The target is a beta/gamma crystallin 'Greek key' domain-containing protein from Coccomyxa: MKAVHVILFAALATLCAARELKQATTGRVTFFDNTNYSGGGQAFEARVPASGCGDCNDLNFVRTNSWESYTSNAGNYIVLYDGHFCTGTASGQLPAKQGPIRGSLADSVDSFKLCN

The starting binder was a nanobody: QVQLVESGGGSVQAGGSLRLSCAASGRTFSSYIMAWFRQAPGKERENVAVIGPTGSNAYYAESVKGRFTISRDNAKNTVYLQMNSLKPEDTAVYYCAAVLPGRKNLLDPSEWDYWGQGTQVTVSS

Co-folded model of the target and the binder:
């Protein structure tokens, strides 16, 4: 009688290509008086979702803002708005890390979103 | 044109709760920024809370933070103020207000276009 066939069960290590998923985080965006990241600065916490844009963040409701640049420690891009509650004219997608605030948004930003 | 009608005011003991409602009539309620203001006798009208058109963002005066919650239901054209841990200093007439986006100083009563007639809240010791 010939020997029984050995069935090789290769352990299927599930090679899910681990798609690197971004986690929701809390970022800190700082706005500055001057285009070169100097002058009086104010920091705002902002949530950054795993993908897309976080909730709207209003800067203040009392005075016209005088901000001319920003930095952020999180997110891929930022969207600036010249109205409260992320209304009015939007900047489009700007690099989140840092940038000057130019054109009609200079000294006019009232709100923002931090996005991935 | 928007018309605003507040309800839910009344008398309550300190530490109690009340919920104010503001029913809006007119088109495009979901386009308006909404707020609650209050005015105590002999004082200027002051902002209590502001809520954006979608209802996902709100501002609170420091004196009410953690105790009051503003919310809105755009399907029912209604804005709410949940008032918890009430204090005698919360005694005032409470007003609902509405404005379209584009104003810069949302804490200033003069920036708001539409007002209700107010509802009295009295908090006793």
């Amino acid at each position: 009688m010939k020997a029984v066939h050995v069935i090789l069960f290769a352990a299927l290590a599930t090679l899910c290509a681990a798609r690197e998923l971004k986690q929701a985080t809390t970022g800190r965006v700082t706005f500055f008086d001057n285009t070169n990241y100097s002058g009086g600065g104010q920091a705002f916490e902002a949530r950054v979702p795993a993908s897309g844009c976080g909730d709207c963040n209003d800067l203040n409701f009392v005075r016209t803002n005088s901000w001319e640049s920003y930095t952020s420690n999180a997110g891929n891009y930022i969207v600036l708005y010249d109205g409260h509650f992320c209304t009015g004219t939007a900047s489009g997608q700007l690099p989140a890390k840092q940038g000057p605030i130019r054109g009609s948004l200079a000294d006019s930003v009232d709100s923002f979103k931090l996005c991935n | 044109q928007v018309q605003l009608v507040e309800s839910g005011g009344g008398s309550v003991q300190a530490g109690g709760s009340l919920r104010l409602s503001c029913a809006a009539s007119g088109r495009t309620f979901s386009s308006y920024i909404m707020a609650w203001f209050r005015q105590a006798p002999g004082k200027e009208r002051e902002n209590v809370a502001v809520i954006g058109p979608t209802g996902s963002n709100a501002y609170y005066a420091e004196s009410v933070k953690g105790r009051f919650t503003i919310s809105r239901d755009n399907a029912k054209n209604t804005v709410y103020l949940q008032m918890n841990s009430l204090k005698p200093e919360d005694t005032a007439v409470y007003y609902c207000a509405a404005v379209l986006p584009g104003r810069k100083n949302l804490l200033d009563p003069s920036e708001w276009d539409y007002w209700g007639q107010g509802t009295q809240v009295t908090v006793s010791s």

The site lay mostly on target loops, where Phe61, His84 and Phe85 offered aromatic surfaces near Asp110 on a strand. The binder's CDR1 and CDR2 gathered around Phe85, while CDR3 reached Phe61, His84 and Asp110. All structures and outcomes here were computed, not measured. Numbering is sequential along each chain and follows no antibody scheme.

The first variant combined I51R, L106F and L107F. Binder Ile51 had grazed target Phe85, Leu106 had packed against Phe61 and His84 with a backbone hydrogen bond to Phe61, and Leu107 had touched Phe61 and Val62. Predicted association was disfavored relative to the start. No reliable pose emerged, leaving the cause open.

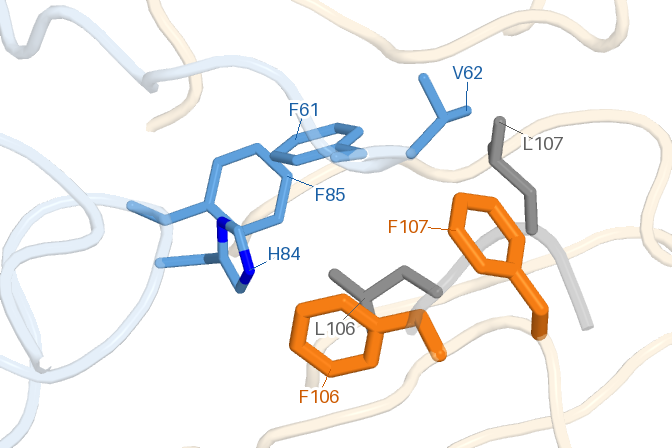
L106F and L107F near target Phe61, Val62, His84 and Phe85, with old side chains gray, new ones orange and target residues blue. Throughout, dashed lines are the polar contacts of just the one model drawn; the text follows the consensus of the predictions, so the two can differ.

Next came R103K, K104Y and L106V. Besides Leu106, these replaced Arg103, which brushed target His84, and Lys104, which formed a salt bridge with target Asp110 and hydrogen bonds to the Asp82 and Ser108 backbones. The edits seemed to strongly disfavor modelled complex formation. Tyrosine cannot keep that salt bridge, a plausible but unisolated cost.

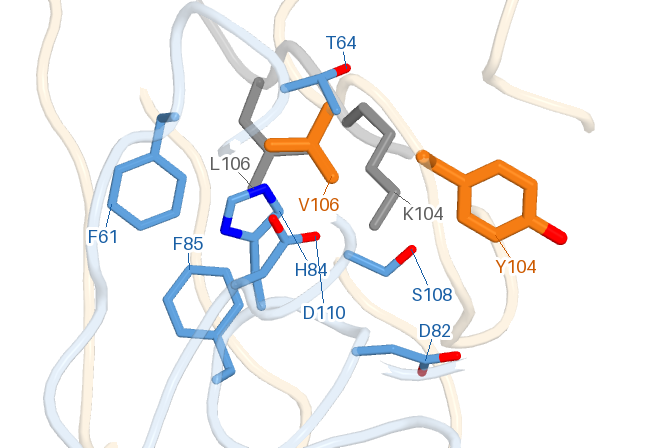
K104Y and L106V near target Phe61, Asp82, His84, Ser108 and Asp110.

D108E lengthened a binder residue that had no steady target contact. The predicted hold was neither tighter nor looser, and the start remained the current lead. Glutamate found no lasting partner either, and it preserved the charge.

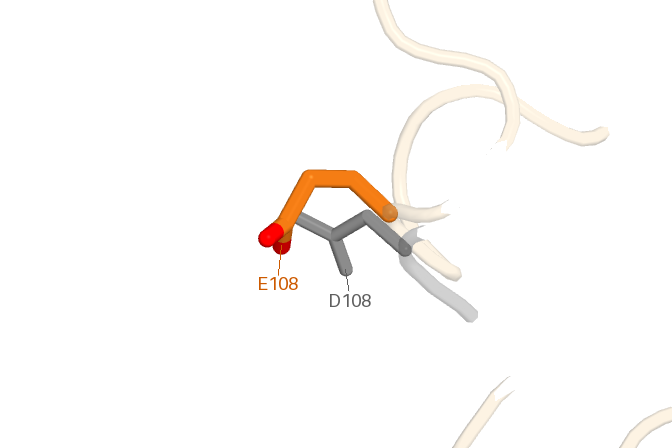
D108E, with no target residue close enough to draw.

G52F, P53Y and L106M altered Leu106 and the CDR2 residues beside target Phe85, which Gly52 had skimmed and Pro53 had rested against. Computed affinity decreased sharply. There was no dependable pose, though the added rings may have crowded Phe85.

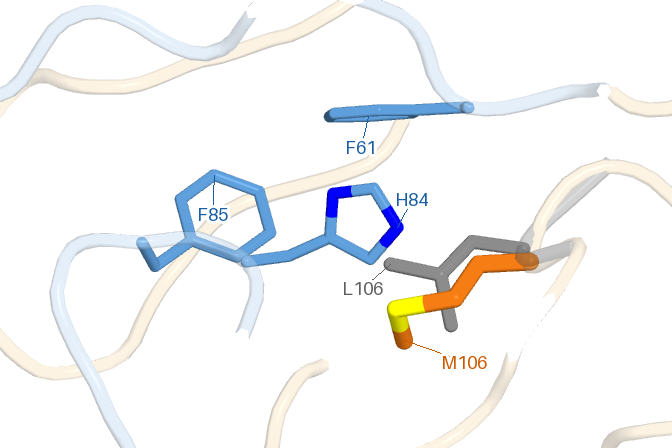
L106M laid onto the earlier design's pose, near target Phe61, His84 and Phe85.

L106K alone replaced the leucine lying against target Phe61 and His84. It was expected to make binding much weaker. The complex lost its defined pose, probably because a charged amine is costly to bury against aromatic surface that suits a hydrocarbon.

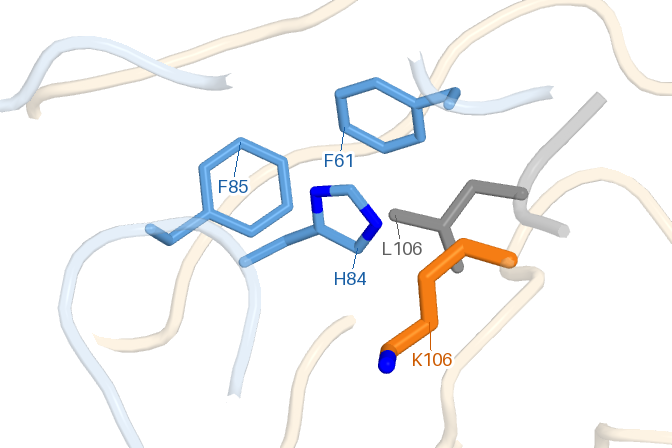
L106K near target Phe61, His84 and Phe85.

P53M, P101H and L106F replaced that leucine and the prolines touching target Phe85 and Thr87, respectively. The predicted outcome was a wash, and the edits were dropped. Binder Phe106 packed against target Phe61, His84 and Phe85 but lost the backbone bond, Met53 reached Thr87, and His101 made only glancing contact. Binder Gly102 gained hydrogen bonds to target His84 and Thr87, while Lys104 lost those to Asp82 and His84, so gains and losses may have cancelled.

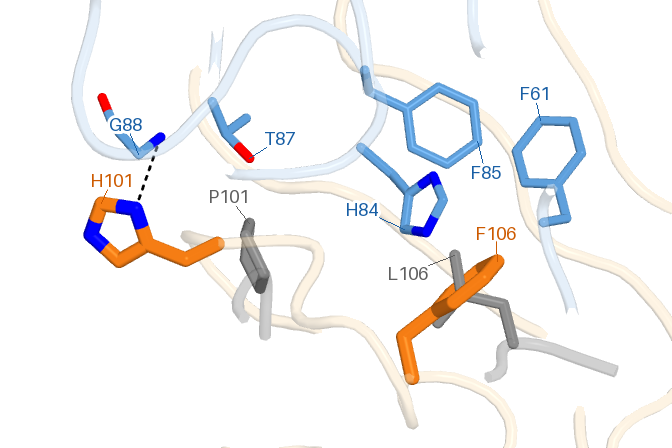
L106F and P101H near target Phe61, His84, Phe85, Thr87 and Gly88.

Y59H, R103K and L106A changed binder Tyr59, which lay against target Phe61, along with Arg103 and Leu106 by His84. Predicted association was strongly disfavored relative to the current lead. No pose could be trusted, but shrinking both Tyr59 and Leu106 would plausibly uncover Phe61.

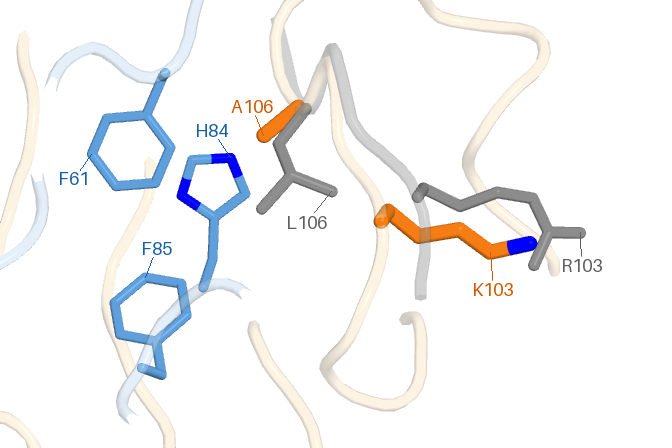
L106A and R103K near target Phe61, His84 and Phe85.

G52S, K104R and L106V revisited the glycine near target Phe85, the lysine on Asp110 and the leucine on Phe61. Together they appeared to greatly hinder modelled complex formation. Arginine keeps the charge but changes hydrogen-bond geometry, and valine has less reach than leucine. Without a settled pose, any of the edits could have been responsible.

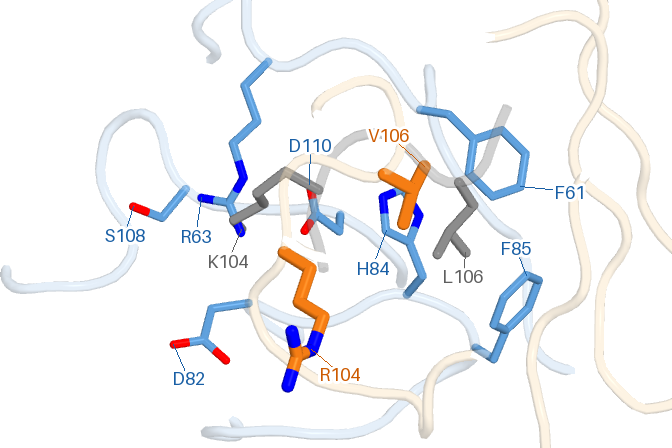
K104R and L106V near target Phe61, Asp82, His84, Ser108 and Asp110.

N105I replaced a CDR3 asparagine that leaned on target Val62. Predicted affinity increased, and this variant became the current lead. Ile105 packed against target Val62, Arg63 and Thr64, and binder Lys104 also reached Thr64, although binder Asn57 stopped packing against target Cys56. The branched hydrocarbon probably suited the nonpolar parts of this loop better than an amide had.

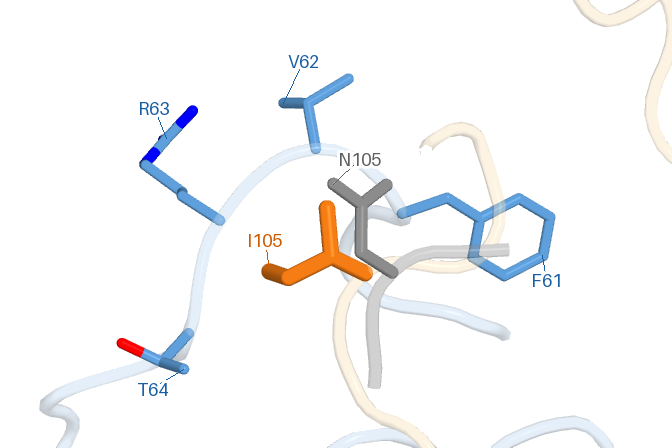
N105I near target Phe61, Val62, Arg63 and Thr64.

On that background, L107F enlarged a leucine that now had both packing and a backbone hydrogen bond with target Phe61. Binding was expected to be no different, so the edit was set aside. Phe107 kept those contacts and added target Val62, while binder Tyr59 gained contact with Asp58 and Phe85. Why this brought no benefit was unclear.

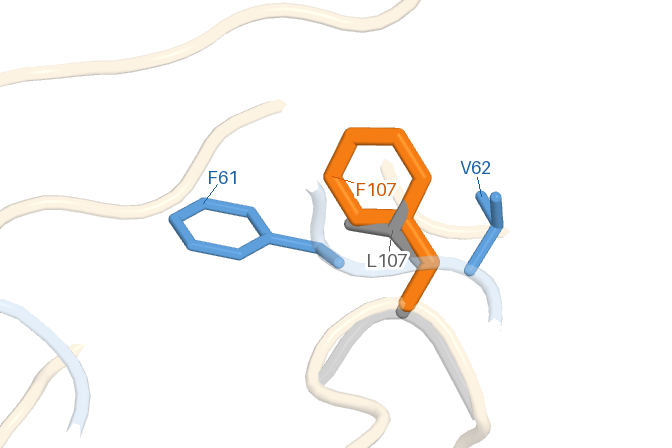
L107F near target Phe61 and Val62.

V50Y, A58I and L106W enlarged binder Val50, which touched target Phe85, Ala58, which just reached it, and Leu106 on Phe61 and His84. The computed outcome was a heavy loss. No convincing pose remained, perhaps because so much bulk overfilled the space around the target's rings.

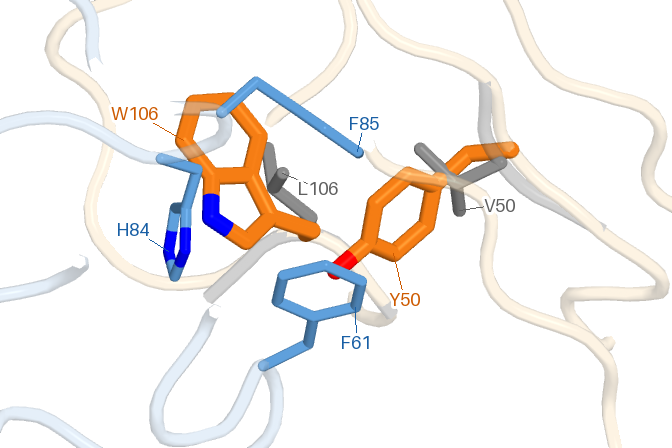
L106W and V50Y laid onto the earlier design's pose, near target Phe61, His84 and Phe85.

M34F, I105A and L107F followed. Binder Met34 had no steady target contact, Ile105 lay along target Val62 to Thr64, and Leu107 met Phe61. Predicted association was favored, and all three edits passed into the current lead. Phe34 stayed off the interface, Ala105 touched only target Arg63, and Phe107 packed against Phe61, though binder positions 106 and 107 lost their backbone bonds to it. Binder Tyr59 gained hydrogen bonds to both the backbone and side chain of target Asp58. A small reseating may have helped, but no single edit could be credited.

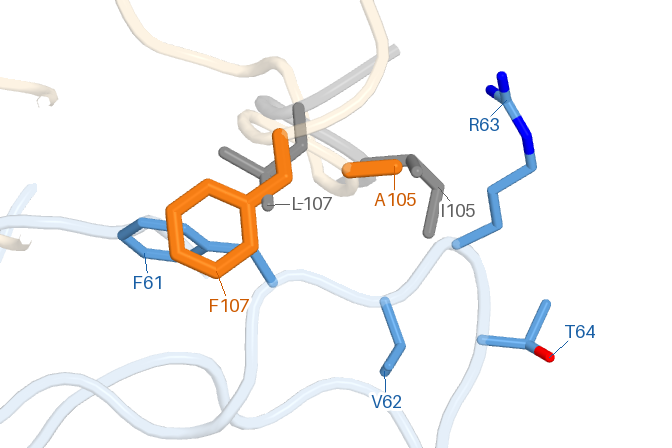
I105A and L107F near target Phe61, Val62, Arg63 and Thr64.

D108I replaced an aspartate that by now formed a salt bridge with target Arg63. The edit seemed to strongly disfavor modelled complex formation. Ile108 made no steady contact, and binder Tyr59 lost its bond to the target Asp58 side chain. The charge pair had apparently become important at a position that began without a partner.

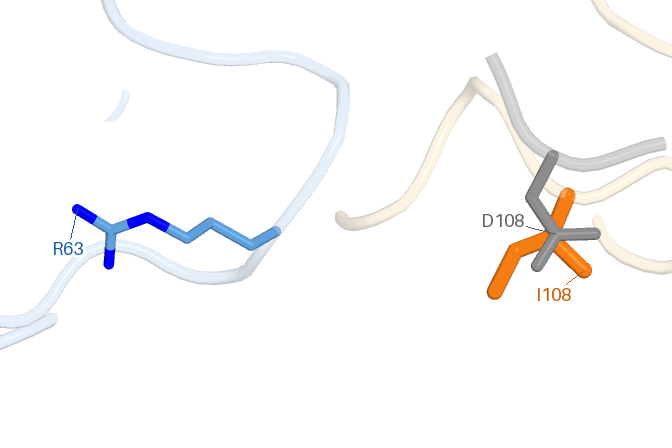
D108I near target Arg63.

G52I, Y59K and E111D changed the glycine by target Phe85, the tyrosine spanning Asp58, Phe61 and Phe85, and a glutamate paired with Arg63. The predicted hold was far looser. With no reliable pose, crowding, loss of the ring and a shorter acid all remained possible causes.

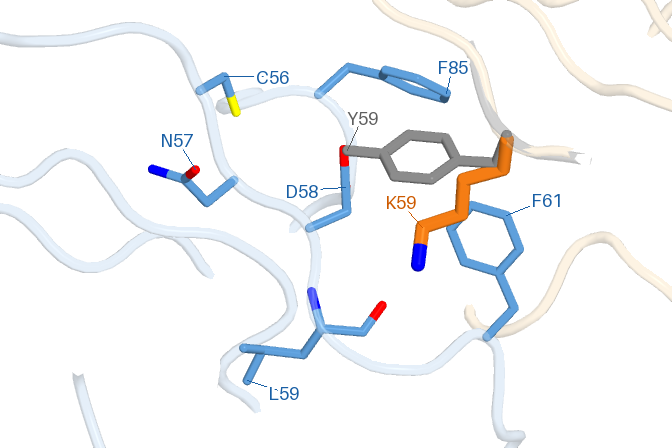
Y59K laid onto the earlier design's pose, near target Asp58, Phe61 and Phe85.

G52V, Y59W and F107Y altered the same glycine and tyrosine, plus the phenylalanine on target Phe61. Computed affinity fell steeply, and the pose was uncertain. Tryptophan lacks tyrosine's hydroxyl and valine needs more room than glycine, either of which might have unseated CDR2.

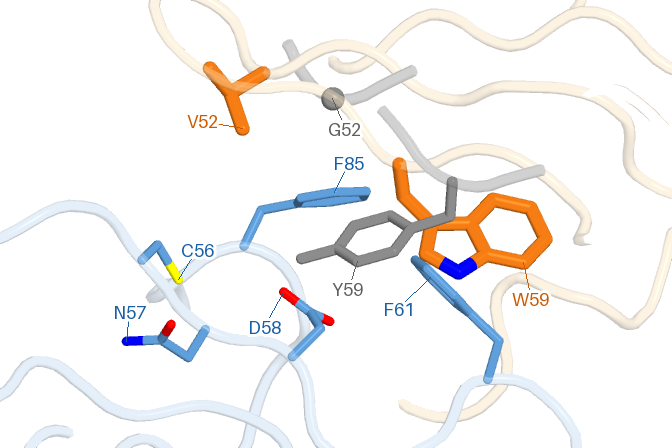
Y59W and G52V near target Cys56, Asp58, Phe61 and Phe85.

N57Y, Y59M and L106R replaced binder Asn57, which hydrogen-bonded to the target Cys56 backbone and touched Phe85, along with Tyr59 and Leu106 around Phe61. The predicted outcome was a large loss. No clear pose emerged, but the charge at position 106 recalled L106K, and the CDR2 hydrogen bonds were probably compromised too.

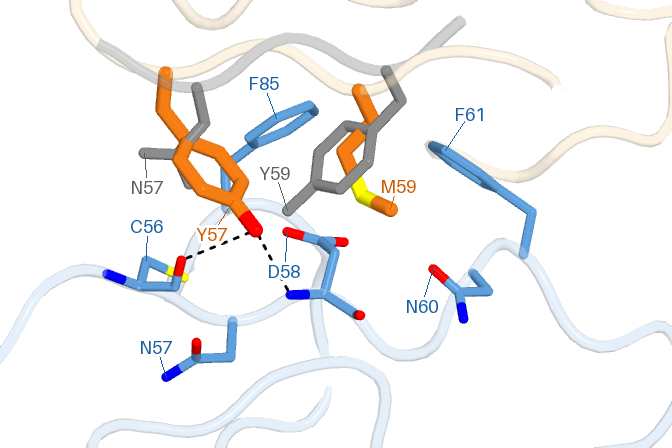
Y59M and N57Y near target Cys56, Asp58, Phe61 and Phe85.

The best design overall carried M34F, N105A and L107F, and was predicted to bind far better than the start, with moderate confidence in its interface: QVQLVESGGGSVQAGGSLRLSCAASGRTFSSYIFAWFRQAPGKERENVAVIGPTGSNAYYAESVKGRFTISRDNAKNTVYLQMNSLKPEDTAVYYCAAVLPGRKALFDPSEWDYWGQGTQVTVSS

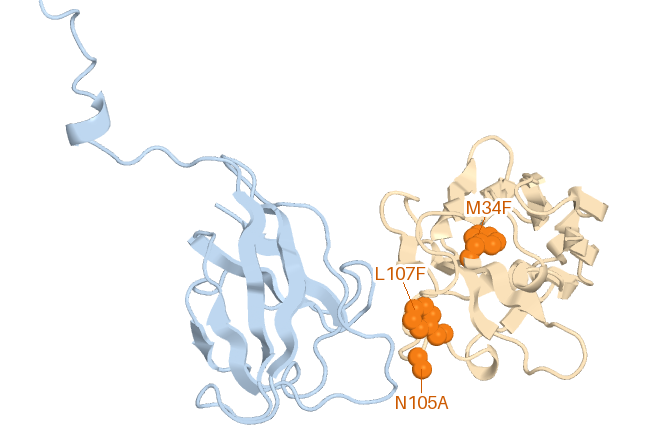
The whole final complex, with the target pale blue, the binder pale orange and side chains that differ from the start as orange spheres.

The predictions favor a binder that covers target Phe61, His84 and Phe85 with well-fitted, largely nonpolar side chains, here Ile33, Val50, Pro53, Tyr59, Leu106 and Phe107. Leucine suited position 106, where phenylalanine was tolerated in one combination, and either served at 107. At 105, isoleucine improved on asparagine, and alanine worked alongside other edits.

Around that core, the predictions favor polar anchors: binder Asn57 to the target Cys56 backbone, Tyr59 to target Asp58, Lys104 to target Asp110, and Asp108, Ser110 and Glu111 around target Arg63. The clearest things to avoid are a positive charge at binder position 106 and loss of the acid at 108 once it pairs with Arg63. Replacing binder Gly52, Tyr59 or Lys104 also always accompanied large predicted losses, although none was changed alone.